# Minibinder mutations against a DUF6894 domain-containing protein

The target is a DUF6894 domain-containing protein from an unclassified Mesorhizobium.

Target sequence: MPKFYFDTQEGDDVLIDREGLELPDLEAVKGEVALALADFARGVLPGARRQLTIKVRDAQSRRVLSTAVIFDVKPSP

Starting binder sequence: MEFKEFRKISKKIVKKLAKKLGVENVFPNVEADKKRGEHILEVRKPVGSETYRLYVIFASDTSASDVEEIIEKVIRAFLKRVAQ

The two are predicted to dock like this:
Amino acid sequence: MPKFYFDTQEGDDVLIDREGLELPDLEAVKGEVALALADFARGVLPGARRQLTIKVRDAQSRRVLSTAVIFDVKPSP
Amino acid sequence: MEFKEFRKISKKIVKKLAKKLGVENVFPNVEADKKRGEHILEVRKPVGSETYRLYVIFASDTSASDVEEIIEKVIRAFLKRVAQ
Repeated sequence: MPKFYFDTQEGDDVLIDREGLELPDLEAVKGEVALALADFARGVLPGARRQLTIKVRDAQSRRVLSTAVIFDVKPSP
Repeated sequence: MEFKEFRKISKKIVKKLAKKLGVENVFPNVEADKKRGEHILEVRKPVGSETYRLYVIFASDTSASDVEEIIEKVIRAFLKRVAQ
């Protein structure tokens, strides 16, 4: 199966994926990304701004998918 | 994908999910950041005296199927969380 690398950044914390994950296709890749971002979105908290960025590379270091989620809570106007 | 398609798909999914989950006052907005090559979905949900804001950001060349799946899962999780 092809191998994909999931580099992440949460705030200032950058994690480069050196291990990778064997997945059958791009459908599986987007599924993994969607789950990680959804899990992150469940953690919304008052008064905090948080961001998660996921950048997926293939074995040739080519960009496959890049997406991010940001949330915050602010006083209503 | 084209920005107009992104706007149509994103707003449709947000409205569908808000209705299905019974969450009121959910306001989607979209924009393109041409300098960064990004498409951005913003979802605002006022709750009491506060407004919860979620941004989902994609490289502008992201496929419609990837956009749909990610928005569906992320917005569902967000709306369930803020409806509590």

All structures and mutational effects described here are computed rather than measured.

## E50→T

Binder E50, in strand 3, rests against target V73 and hydrogen-bonds through its backbone to target S76. Replacing it with threonine is predicted to impair binding. The backbone bond survives but the V73 contact does not, perhaps because threonine is too short to reach.

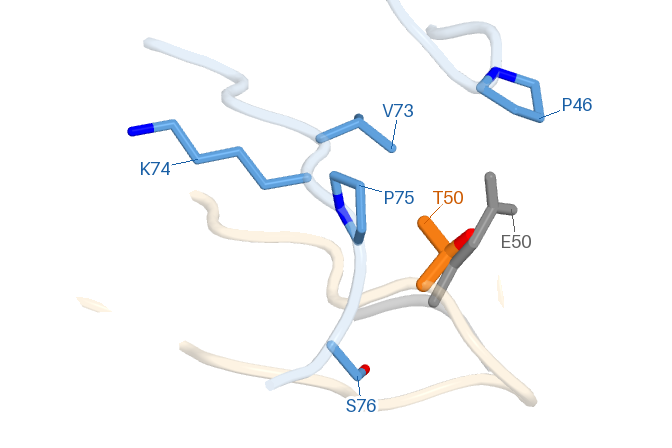
E50→T near target V73 and S76, with the old side chain gray, the new one orange and target residues blue. These views use one predicted model apiece and draw its polar contacts as dashes; only those that persist from model to model count as bonds in the text.

## S49→H/I70→Y

Binder S49, in a loop, makes backbone hydrogen bonds with target S76, while binder I70, in helix 2, lies against target A34 and L65. This variant is a much poorer predicted binder. It cannot be placed reliably on the target, so its contacts are unknown. Tyrosine may crowd the space that isoleucine fills, but the two mutations are not separated here.

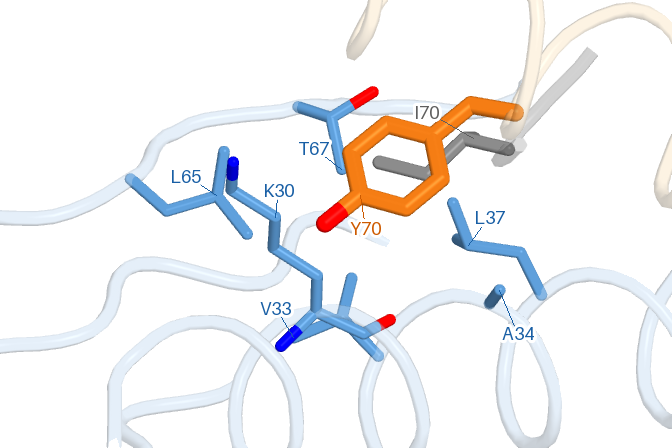
I70→Y among target K30, V33, A34, L37, L65 and T67.

## V56→A/S65→Y

Binder V56 in strand 3 contacts target V69, and binder S65 in helix 2 hydrogen-bonds to target K30. Together the mutations are predicted to be severely damaging. Alanine only grazes target A68, while tyrosine trades K30 for a hydrogen bond and contact with target E27. A backbone bond between binder A59 and target S66 also disappears. Either lost hydrophobic contact or added bulk could be responsible.

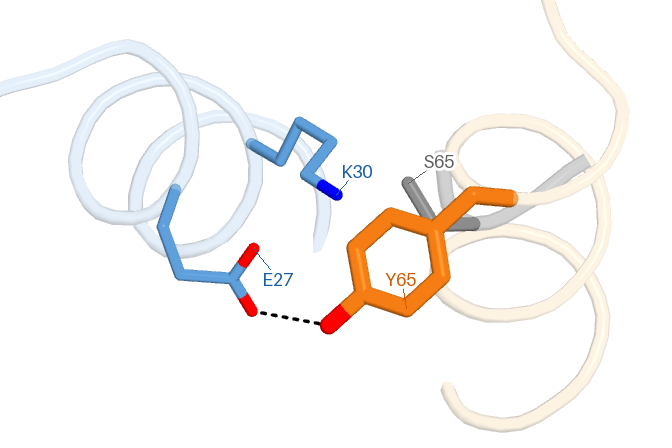
S65→Y beside target E27 and K30.

## E69→Q

Binder E69, in helix 2, lies along target K30 and forms a salt bridge with it, but is also near the like-charged target E27. Glutamine is predicted to impair binding. It still touches K30, with both the attraction and the repulsion gone. Binder I70 loses target A34 and binder V74 loses target V69, suggesting a less snug helix.

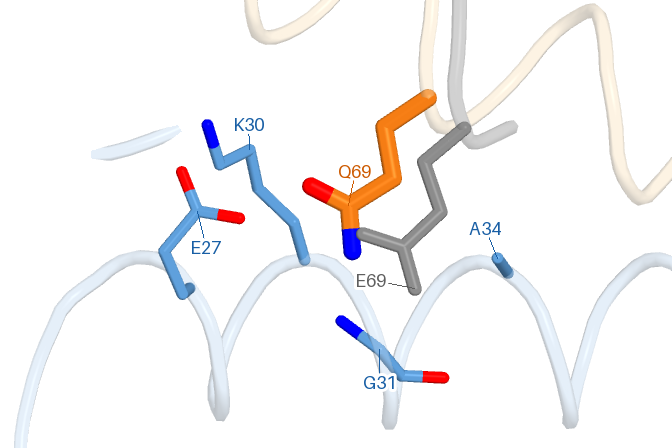
E69→Q near target E27, K30 and A34.

## D61→I

Binder D61, in a loop, forms a salt bridge with target R63. The isoleucine variant is a poorer predicted binder. The new side chain finds no lasting partner, and the nearby backbone bond from binder A59 to target S66 is lost. The charge pair probably helps secure this end of the strand.

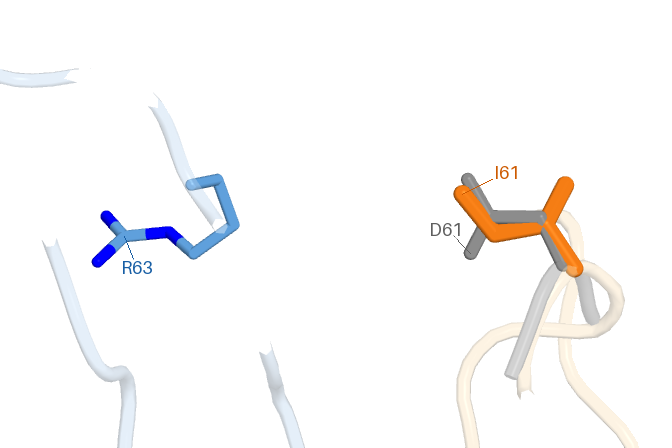
D61→I opposite target R63.

## S65→Q

Here the binder serine that hydrogen-bonds to target K30 is changed alone. Glutamine is predicted to impair binding greatly. It merely brushes K30, and binder helix 2 loses contacts with target A34, L35 and V69. Polarity is evidently not enough, and the longer side chain may disturb how the helix sits.

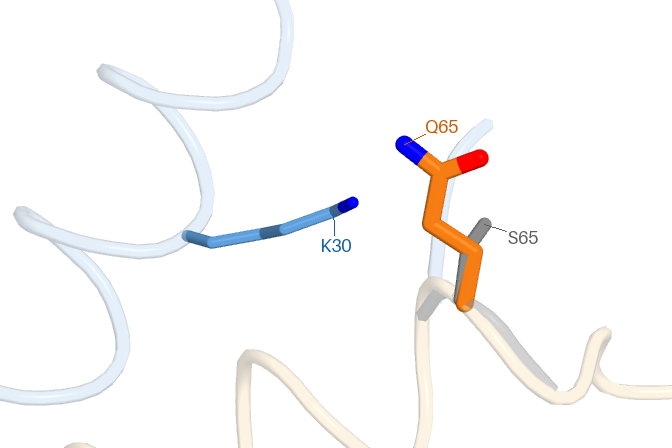
S65→Q beside target K30, with the old binder superimposed on the new pose.

## E69→V

Valine replaces the binder glutamate that pairs with target K30 and lies close to target E27. The mutation is predicted to improve binding, and this variant becomes the baseline. Valine stays against K30, and binder R53 gains a salt bridge with target D72. Relief of repulsion cannot be the whole explanation, since glutamine also removes the charge. A compact nonpolar group may better suit the hydrocarbon stem of the lysine.

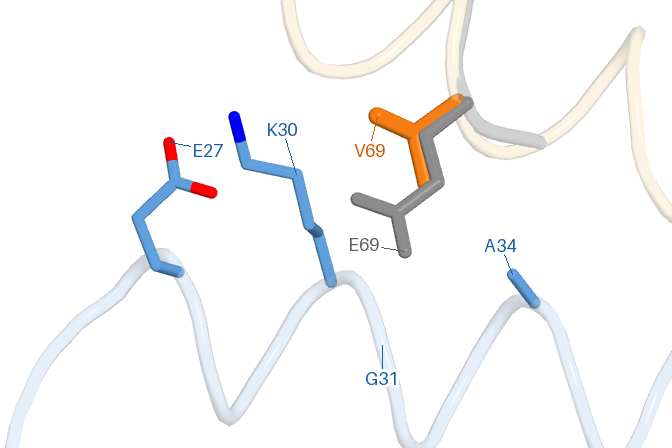
E69→V near target E27, K30 and A34.

## D66→R

Binder D66, in helix 2, touches target K30 and L65 and forms a salt bridge with K30. Reversing its charge is predicted to be highly damaging. Arginine touches both residues and hydrogen-bonds to the backbone of target V64, but the salt bridge is gone, as is that between binder R53 and target D72. A large positive side chain beside K30 is the likely problem.

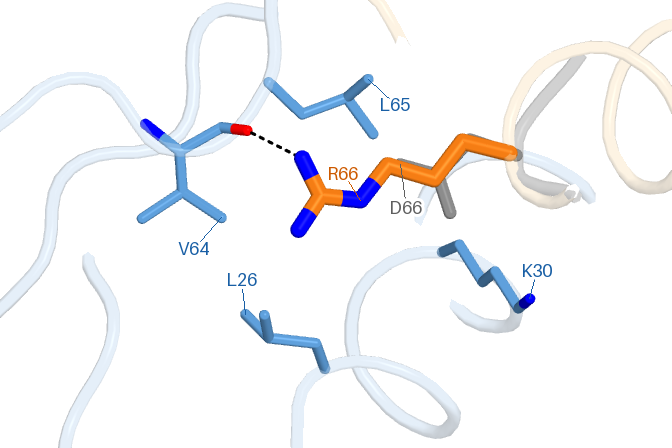
D66→R among target K30, V64 and L65.

## V56→P/F78→I

Binder V56 contacts target V69 from the strand, and binder F78 contacts target V44 from helix 2. The double mutant is a far poorer predicted binder. Proline only skims target A68 and V69, and isoleucine keeps no consistent hold on the target. Proline lacks an amide hydrogen and fits strands badly, though the loss of the phenylalanine ring may also contribute.

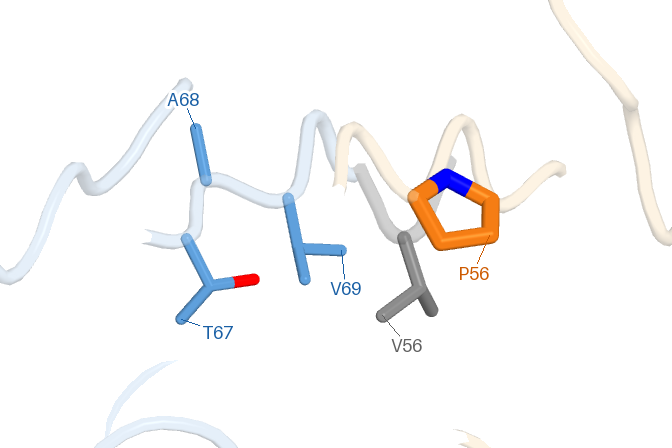
V56→P facing target T67, A68 and V69.

## D66→S/R81→Q

Binder D66 pairs with target K30. Binder R81, late in helix 2, lies against target R42 and V44 and hydrogen-bonds to the V44 backbone. The mutations are predicted to be tolerated, with little net change, and the baseline stays. Serine still touches K30 and glutamine still touches R42 and V44, although the salt bridge and hydrogen bond are lost. Neither bond seems essential, which suggests that D66→R does more than remove a charge pair.

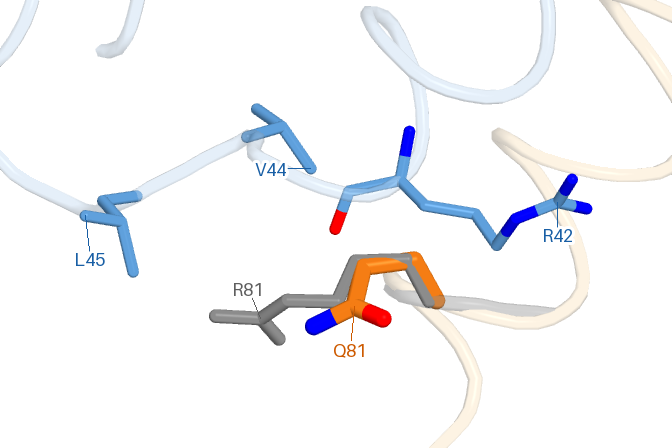
R81→Q beside target R42, V44 and L45.

## Y52→W/I57→Q

Both positions are in binder strand 3. Y52 touches target V44 and V73, while I57 shares a backbone hydrogen bond with target A68 and rests on target I70. The pair is predicted to be advantageous and joins E69→V in the baseline. Tryptophan keeps the tyrosine's contacts and adds target P46. Glutamine keeps those of isoleucine, and its backbone bonds to target T67. The larger ring plausibly covers more hydrophobic surface, but this variant alone cannot assign the credit.

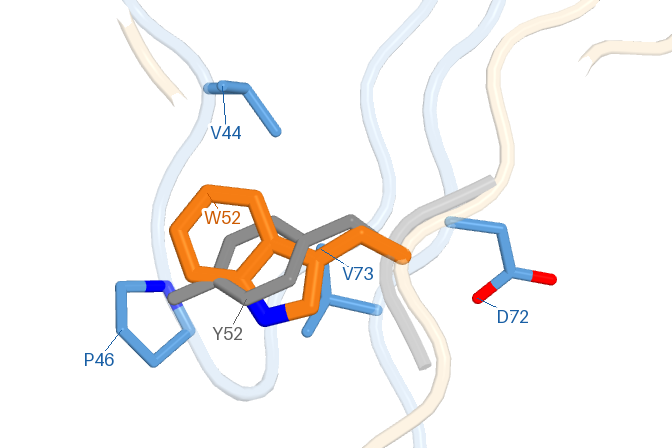
Y52→W among target V44, P46 and V73.

## R53→S

In the current baseline, binder R53 engages target D72 only through backbone hydrogen bonding. Serine leaves predicted binding essentially unchanged and is not carried forward. The backbone pairing persists, so the long charged side chain appears dispensable.

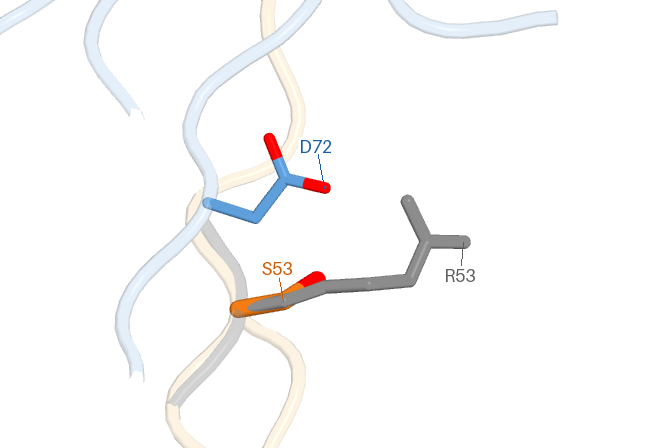
R53→S opposite target D72.

## S65→F

Phenylalanine replaces binder S65, the hydrogen-bond partner of target K30. The result is a much poorer predicted binder. The ring cannot make that bond and lies against target E27 instead. With glutamine and the tyrosine-containing variant also faring badly, the site appears to need a small hydrogen-bonding residue.

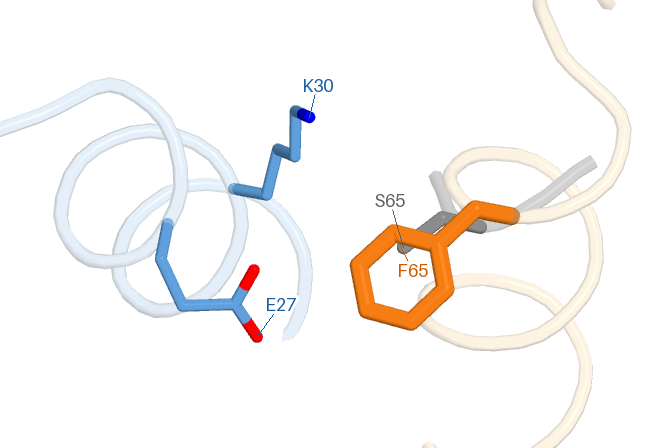
S65→F beside target E27 and K30.

## S49→H/L54→P

Binder S49 bonds through its backbone to target S76, and binder L54, within strand 3, contacts target V69 and F71. Changing both is predicted to impair binding severely. Histidine preserves the S76 bonds, whereas proline retains only F71, and binder W52 and R81 both lose target V44. Proline in the strand is the likelier cause, although neither mutation is tested alone.

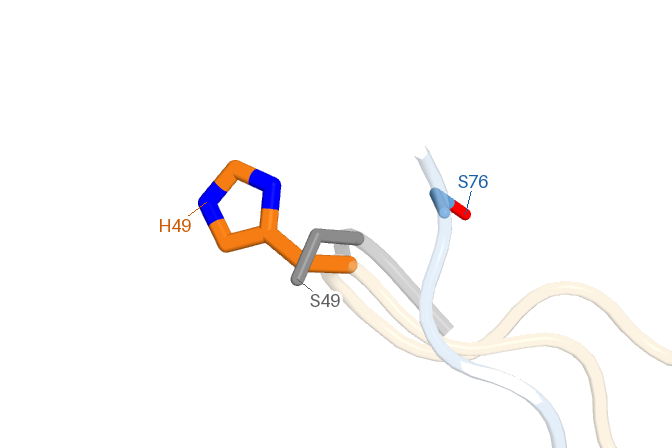
S49→H next to target S76.

## K73→Q

Binder K73, in helix 2, lies across target A34 and L35. Glutamine is predicted to be about neutral, so the baseline keeps lysine. The A34 contact remains and the L35 contact goes, suggesting that neither the charge nor the extra reach matters much.

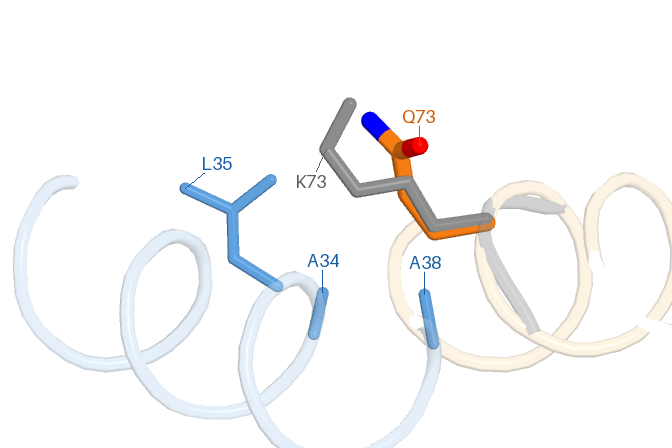
K73→Q near target A34, L35 and A38.

## R81→W

Tryptophan replaces binder R81, which touches target R42 and V44 and bonds to the V44 backbone. This mutation is predicted to be strongly damaging. Tryptophan keeps both neighbors, bonds to the R42 backbone instead and reaches target F71. Meanwhile binder W52 loses target V44 and gains F71. The two large rings may compete for the same patch, so an added contact need not help.

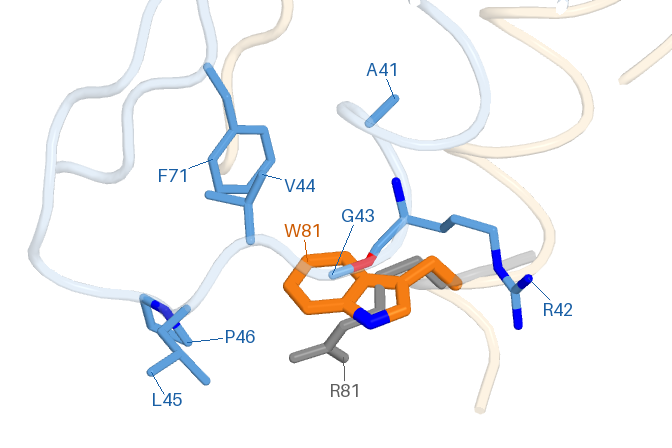
R81→W among target R42, V44, P46 and F71.

## R53→S/Q57→I

Binder R53 pairs through its backbone with target D72. Binder Q57 makes backbone bonds to target T67 and A68 and touches target I70. The variant is predicted to bind about as well as the baseline, which is retained. Serine keeps the D72 pairing, while isoleucine loses the T67 bond and adds contact with A68. Since R53→S is neutral alone, restoring isoleucine seems to cost little, pointing to Y52→W as the main source of the earlier gain.

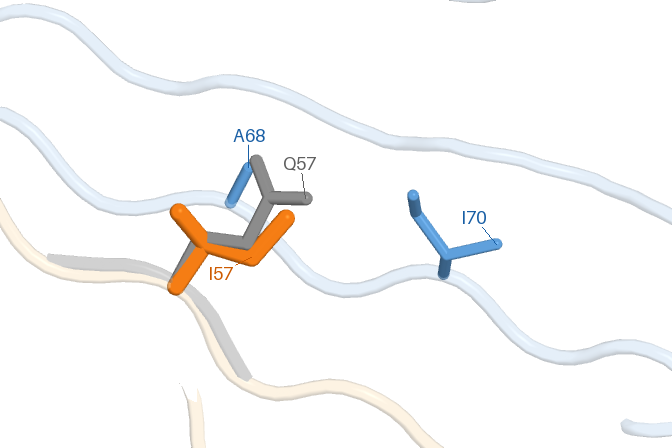
Q57→I beside target A68 and I70.

## R53→N/D61→L

Binder R53 provides backbone pairing with target D72, and binder D61 the salt bridge to target R63. These mutations are predicted to impair binding, and the baseline stands. Asparagine adds a hydrogen bond and contact with D72, but leucine finds no stable partner, and binder L54 loses target F71. The resemblance to D61→I suggests that the missing salt bridge is responsible, though asparagine is not tested separately.

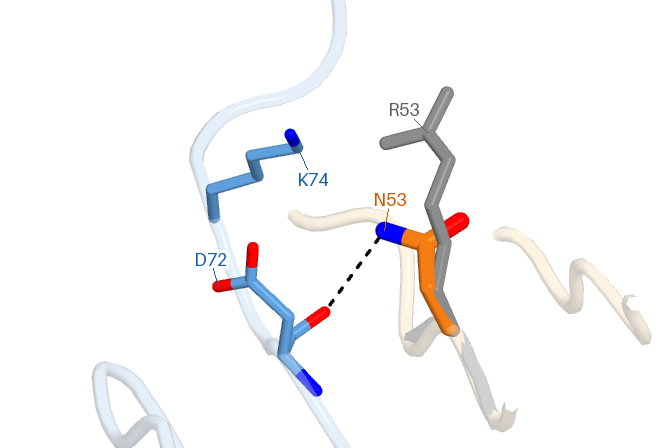
R53→N near target D72 and K74.

## The final design

The best design carries Y52→W/I57→Q/E69→V. It is a far better predicted binder than the starting sequence, and its interface is modelled with confidence.

Final binder sequence: MEFKEFRKISKKIVKKLAKKLGVENVFPNVEADKKRGEHILEVRKPVGSETWRLYVQFASDTSASDVEVIIEKVIRAFLKRVAQ

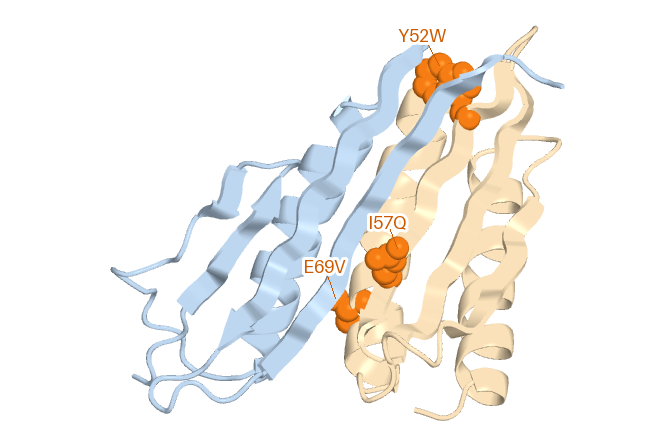
The final complex, with the target pale blue, the binder pale orange and side chains that differ from the start as orange spheres.

## What the predictions favor

The predictions favor an unbroken binder strand, with residues 49 to 59 pairing through the backbone along target S66 to S76. They favor tryptophan at binder position 52, covering target V44, P46 and V73, and glutamate over threonine at 50. Binder L54 and V56 supply hydrophobic contact with target V69 and F71, and both variants with proline there fare very badly. Binder positions 53 and 57 allow more choice, while the loop after the strand prefers aspartate at 61, opposite target R63, to a hydrophobic residue.

Around target K30, the predictions favor serine at binder position 65, aspartate or possibly serine at 66, and valine at 69. Larger residues at 65 and arginine at 66 are best avoided. Further along the binder helix, I70, V74, A77 and F78 form a nonpolar face against the target, although none is tested alone. Binder position 73 accepts lysine or glutamine, and position 81 suits a flexible polar side chain, arginine or possibly glutamine, much better than tryptophan.